The target was the plasmid maintenance system killer protein from Methylosinus, or possibly one domain of it: MIESFKSKALKRYWTKGDETGVRADWRKKVRIILSRLDVVRVPEEMNTPGLGFHQLKGDQASRYAVSVSRNWRITFGWKGENAADVDMEDYHGE

The starting design was a 64-residue minibinder with three helices: QLSFEESKREDALMMARLVEFLRASKLTHDEISAIWDETLEDVTSDDAREFSSELFSRLEKAAQ

A model of the two together, with the target as the first chain:
Amino acid sequence: MIESFKSKALKRYWTKGDETGVRADWRKKVRIILSRLDVVRVPEEMNTPGLGFHQLKGDQASRYAVSVSRNWRITFGWKGENAADVDMEDYHGE
Amino acid sequence: QLSFEESKREDALMMARLVEFLRASKLTHDEISAIWDETLEDVTSDDAREFSSELFSRLEKAAQ
Repeated sequence: MIESFKSKALKRYWTKGDETGVRADWRKKVRIILSRLDVVRVPEEMNTPGLGFHQLKGDQASRYAVSVSRNWRITFGWKGENAADVDMEDYHGE
Repeated sequence: QLSFEESKREDALMMARLVEFLRASKLTHDEISAIWDETLEDVTSDDAREFSSELFSRLEKAAQ
């Protein structure tokens, strides 16, 4: 299950079906990613071809990422069997 | 509203079937990746179950 969000846009989407904060060209993949996060029980089950799964480094080493687009990713932490603090981040940062 | 929650439940059910299939699959990472990318391009629906259902079908065919 998904326990919590850092992204307000993803929270509105997942809790209310409000897509207005998610660009139209991301919606299909965002839905796939969130639906998979909802059913997997360990973060490593997000490690499937097509998602670009990896663990973040340094002081974010407790977090994981999957790709939404070339420049954007969904990141998340893990608590028990739940994804936590799900966010959407610009990879490039510029 | 009720339709959105039912949609999430159907998405979860199909995704769980796909996850189980992939755990048991003998397909290589490259084969799955290629079929995944093609399916993502071909499926126009934003519903995750449409992607997962089509992907499952293509992977099953590729596995024999």

The site ran along a target helix carrying basic K28, K29, R31 and R36 around hydrophobic I32, flanked by W14 and by a loop from N47 to L51. Binder helix 1 lay against W14 and the target helix, helix 2 reached the loop, and helix 3 touched target R31 and I32. All structures and binding effects described here came from computation, not experiment.

## Variant 1: L22I + W36F + F51Y

Binder L22 grazed target R36 and T48, W36 covered the target loop from T48 to L51, and F51 rested on target I32. According to the prediction, this variant bound better than the start, and it became the best design so far.

I22 reached target P49, F36 kept only G50, and Y51 added K28 and K29, while binder R23 lost its salt bridge to target E45. A smaller ring at 36 may have let the helices settle differently, but no substitution was tested alone.

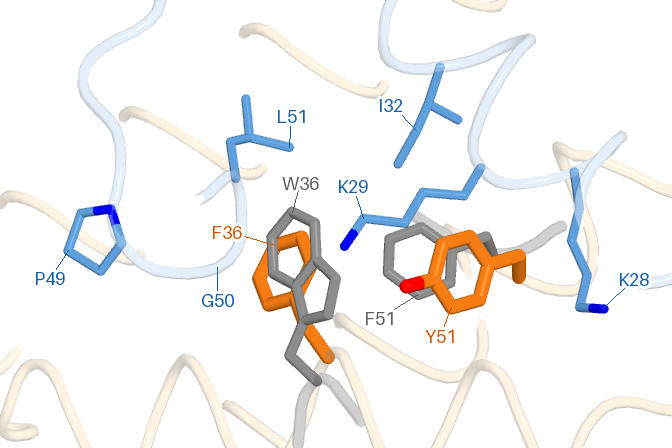
W36F and F51Y near target K28, K29, I32 and G50, with old side chains overlaid in gray, new ones in orange and target residues in blue. Dashes in these pictures mark polar contacts in a single prediction; the text counts only contacts that most of the models share.

## Variant 2: I32Y + F36L

The binder's own I32 sat against target P49, and F36 against G50. When binding was modelled, the variant came out far weaker than the best design so far. It had no reliable docked position. Tyrosine may have crowded the loop, or leucine may have been a poor substitute for a flat ring.

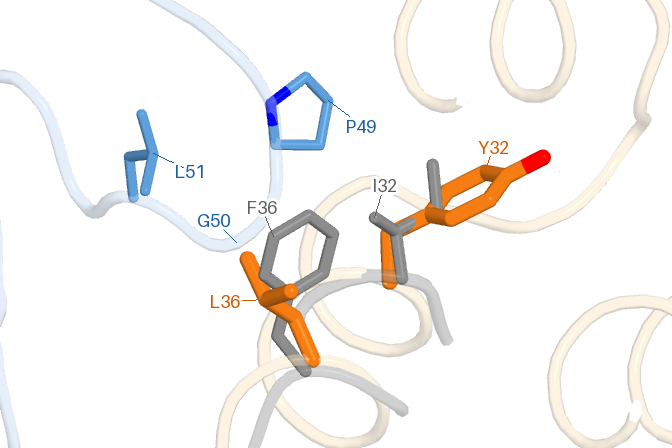
I32Y and F36L beside target P49, G50 and L51.

## Variant 3: F4L + L40N + L55M

Binder F4 covered target W14 through G17, and L55 brushed target I32. L40 lay against target K28 and K29, with a backbone hydrogen bond to K28. The variant was expected to bind far less tightly.

L4 touched only target K16, N40 traded both lysines for a hydrogen bond to the D25 backbone, and M55 made no lasting contact. Losing hydrophobic cover on the lysines' long carbon chains was one plausible cost.

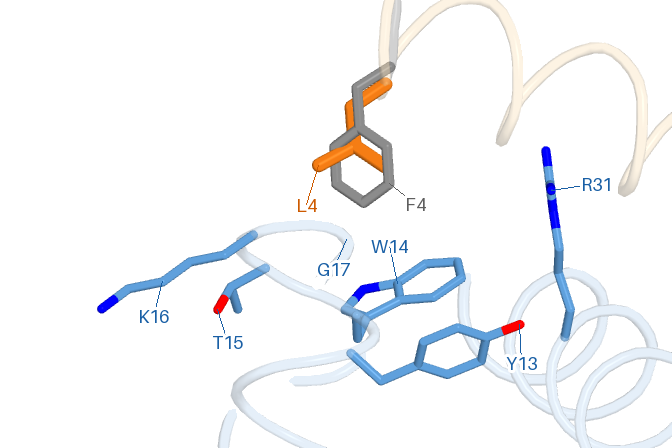
F4L beside target Y13 through G17.

## Variant 4: K8I + V19T

Binder K8 lay along target W14 and hydrogen-bonded to its backbone, while V19 touched target R36 and T48. The computed consequence for complex formation was a large loss. No dependable structure emerged, though both new residues are beta-branched and neither is ideal for a helix, and isoleucine lacks lysine's reach and amine.

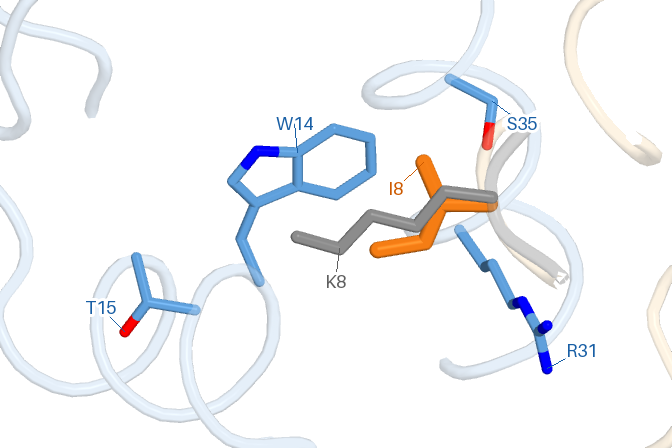
K8I near target W14, R31 and S35.

## Variant 5: F4E + S45K + L55M

Binder F4 covered the target's W14 patch, while S45 and L55 only skimmed target K28 and I32, respectively. With these substitutions, predicted affinity fell sharply. The binder could not be placed with confidence. A charge replacing the ring, or a lysine approaching target K28, could each have been unfavorable.

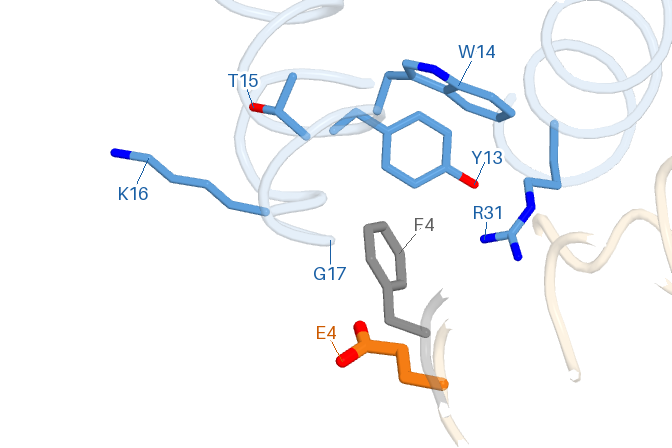
F4E, overlaid on the earlier pose, near target W14 and K16.

## Variant 6: S45A + A48V

Binder S45 lay at the edge of target K28, and A48 sat against K28 and R31. The prediction put this variant far below the best design so far. Its placement was too uncertain to explain why, but valine adds bulk in a possibly tight spot, and alanine removes a hydroxyl that may have supported the binder's loop.

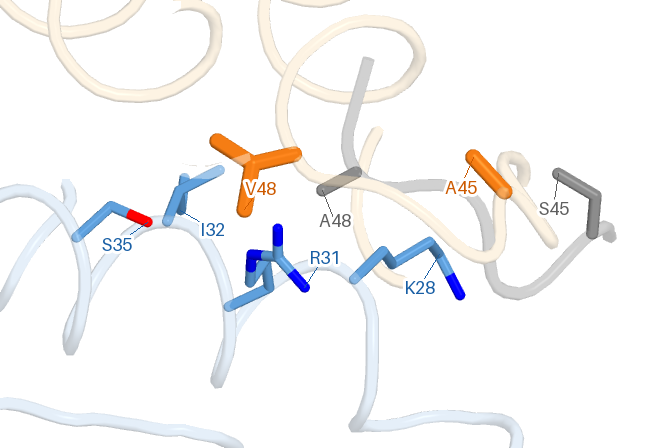
S45A and A48V, overlaid on the earlier pose, near target K28 and R31.

## Variant 7: S33H + F36M

Binder S33 lightly touched target P49 and G50, and F36 rested on G50. Modelled binding was much weaker.

H33 now met target G50, M36 hardly reached the loop, and binder L40 lost its backbone hydrogen bond to target K28. As with F36L, this hinted that a flat ring suited the exposed glycine backbone, although another position changed both times.

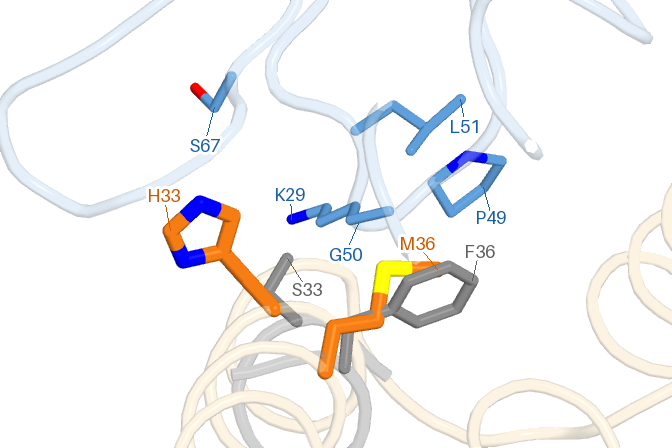
S33H and F36M near target P49, G50 and L51.

## Variant 8: D11E + V19N + L55V

Binder D11 formed a salt bridge with target R31, V19 touched R36 and T48, and L55 grazed target I32. This variant was expected to hold the target far less tightly. No trustworthy complex was available to show why, but preserving the charge at 11 was not enough to protect this combination.

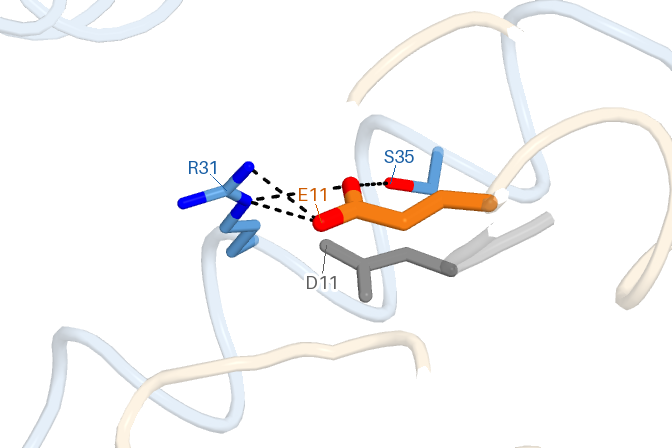
D11E beside target R31 and S35.

## Variant 9: S7W + K8Y

Binder S7 hydrogen-bonded to target R31, and K8 engaged W14 and its backbone. The predicted effect on the complex was a large loss, with no well-defined binding mode. Two adjacent aromatics may simply have been too bulky here.

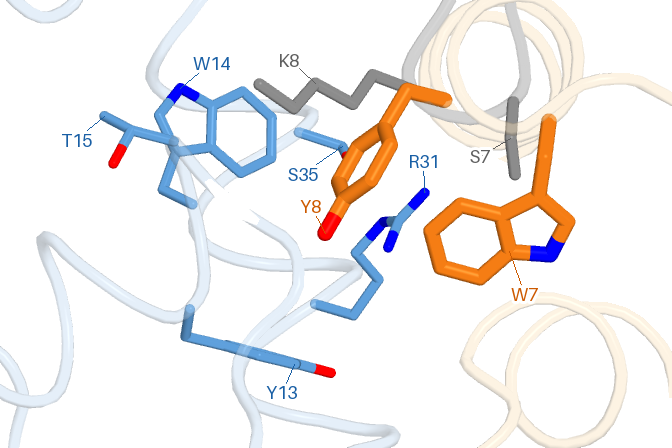
S7W and K8Y, overlaid on the earlier pose, near target W14 and R31.

## Variant 10: D11S + Y51F

Binder D11 was paired with target R31, and Y51 touched target K28, K29 and I32. With these substitutions, predicted affinity rose, and both were carried forward.

S11 hydrogen-bonded to target R31 and touched I32, while the restored F51 kept K28 and I32. Binder S7 lost its bond to target R31, but M14 reached target I32 and K8 gained a backbone hydrogen bond to S35. The smaller serine perhaps let helix 1 sit closer, though its effect could not be separated from that of Y51F.

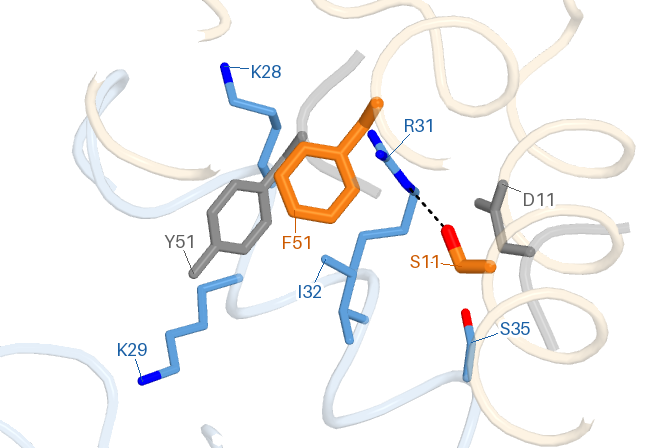
D11S and Y51F near target K28, R31 and I32.

## Variant 11: I22Y + H29F

Binder I22 and H29 both leaned on target P49. According to the prediction, the variant bound better, making it the new best design so far.

Y22 stayed on target P49, and F29 spread across N47, T48 and P49, although binder V43 lost a backbone hydrogen bond to target K28. Aromatic faces pack well against proline, so fuller coverage of this loop was a likely reason.

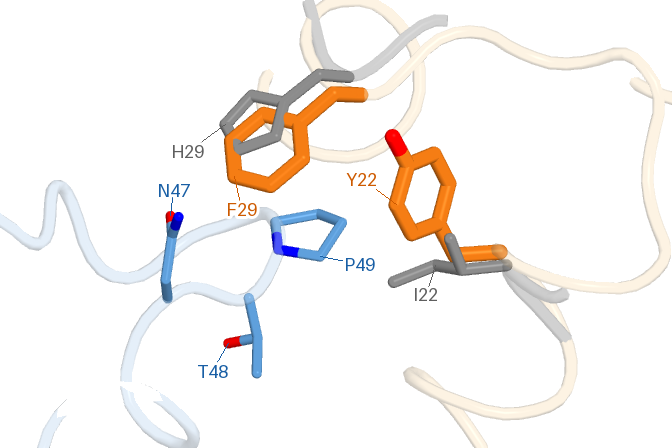
I22Y and H29F beside target N47, T48 and P49.

## Variant 12: A16M + V19S + Y22R

Binder A16 grazed target R36, V19 touched T48, and Y22 lay on P49. Modelled binding was about as strong as before, so the variant was not adopted.

M16 remained marginal, S19 hydrogen-bonded to target R36, and R22 still covered P49. Binder D46 lost a salt bridge to target K28. Gains and losses may have cancelled, with arginine's long chain standing in for the ring.

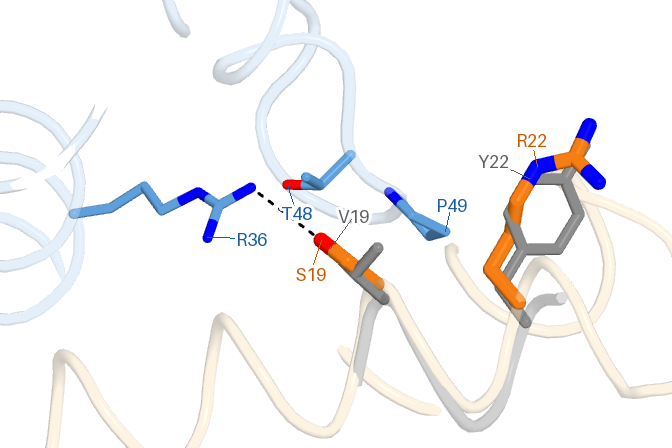
V19S and Y22R near target R36, T48 and P49.

## Variant 13: F4M + A48P

Binder F4 now touched target Y13, W14 and G17, while A48 just reached R31. The variant was expected to bind about as well as the best design so far, which stayed in place.

M4 touched only target K16, and P48 rested on R31. The binder's loop gained backbone hydrogen bonds to target K28 and R31 but lost the D46 salt bridge. Since L4 had also retreated to K16, that retreat alone probably did not explain variant 3.

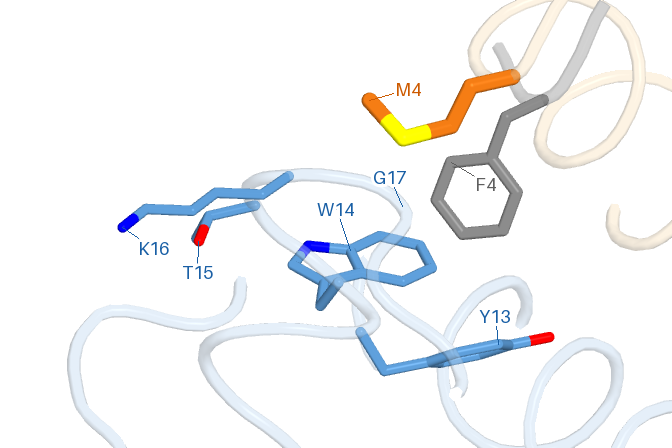
F4M beside target Y13 through G17.

## Variant 14: M15Y + S33W

Binder M15 nestled among target I32, R36, T48 and L51, and S33 hydrogen-bonded to the G50 backbone. The computed result was a large loss in binding, without a convincing docked arrangement. A rigid tyrosine may not have fitted where flexible methionine did, and tryptophan may have crowded the loop.

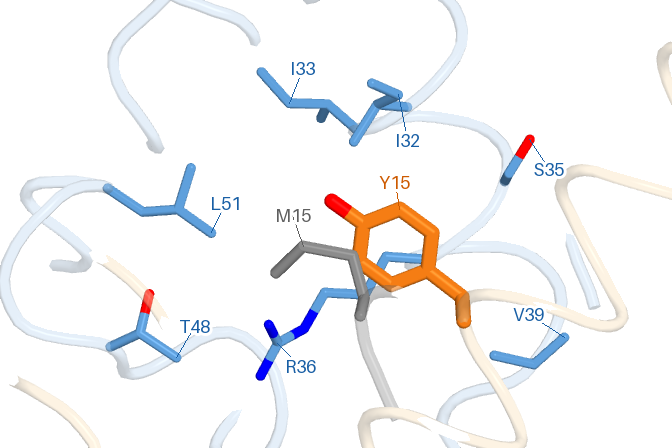
M15Y among target I32, R36, T48 and L51.

## Variant 15: K8T + L40E + A48D

Binder K8 hydrogen-bonded to target W14 and S35, L40 lay against K28 and K29, and A48 skimmed R31. With these changes, predicted affinity dropped steeply.

E40 and D48 formed salt bridges with target K29 and R31, respectively. However, T8 kept neither hydrogen bond, E40 left K28, and binder S11 lost its bond to R31. The new charge pairs apparently could not repay those losses.

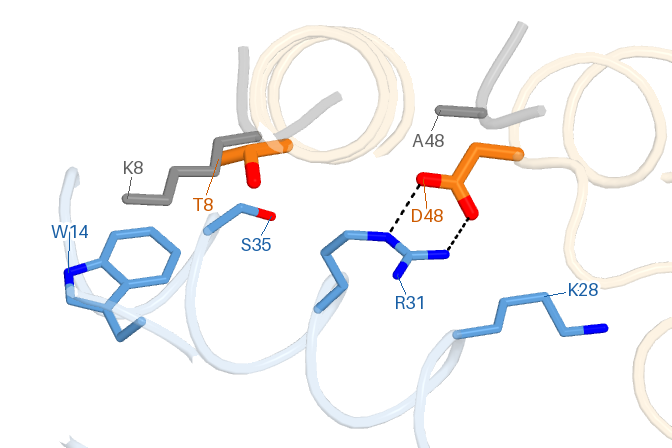
K8T and A48D near target W14, K28, R31 and S35.

## Variant 16: F4Y + Y22H

Binder F4 sat against target Y13, W14 and G17, and Y22 against P49. The prediction showed essentially no difference in binding, and neither substitution was kept.

Y4 added hydrogen bonds to the target's Y13 and W14 backbone, while H22 stayed on P49. Those bonds may merely have replaced bonds to water, or offset a smaller ring at 22.

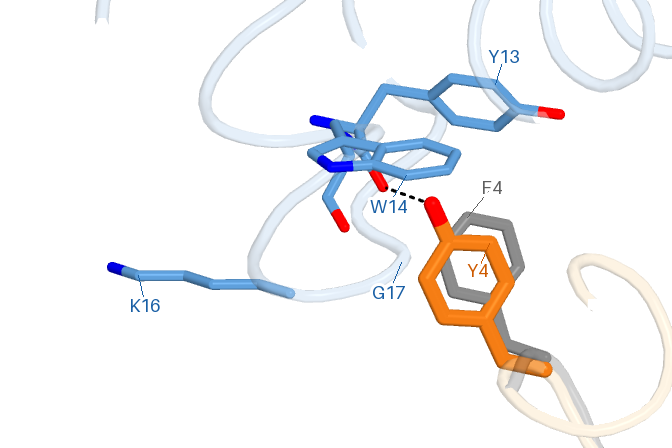
F4Y near target Y13, W14 and G17.

## Variant 17: K8M + F29Q + L40E

Binder K8 engaged target W14 and S35, F29 covered N47 through P49, and L40 touched K28 and K29. Modelled binding was far weaker than for the best design so far.

M8 still touched target W14 but lost the hydrogen bond to it, and Q29 bonded to N47 while giving up T48. E40 again paired with target K29, as binder S45 and D46 lost their bonds to K28. Any of these could have contributed, but the pattern again suggested that leucine suited position 40 better than a polar residue.

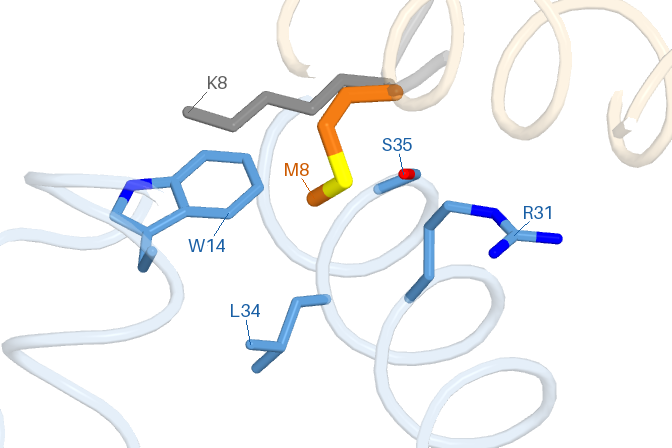
K8M near target W14, R31 and S35.

## The best design and what the target wanted

Variant 11 was the best overall and was predicted to bind far better than the start. It carried D11S + L22Y + H29F + W36F, with position 51 back at phenylalanine.

Its sequence was: QLSFEESKRESALMMARLVEFYRASKLTFDEISAIFDETLEDVTSDDAREFSSELFSRLEKAAQ

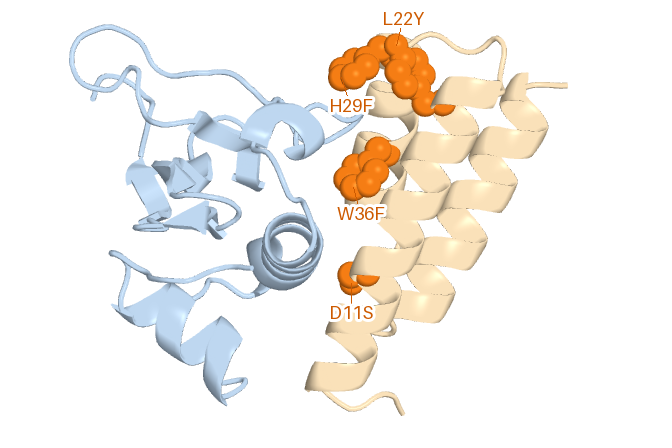
The final complex, with the target in pale blue, the binder in pale orange and side chains that differ from the start as orange spheres.

The predictions favored hydrophobic cover on the target's P49 and G50 loop, supplied by aromatic F29 and F36 together with binder Y22 and I32. Around target I32, they favored binder M14, flexible M15 and F51, with a small polar S11 bonding to target R31. They also favored keeping binder K8 against target W14 and L40 against target K28 and K29, since every variant replacing either fared far worse.

Binder positions 4 and 22 looked more tolerant, accepting methionine or tyrosine and arginine or histidine, respectively. Because substitutions always came in groups, each of these preferences was an inference. The predictions argued against bulky rings at binder positions 7, 8, 15, 32 and 33, against removing the ring at 36, and against giving up existing packing and hydrogen bonds to add salt bridges to the target's basic helix.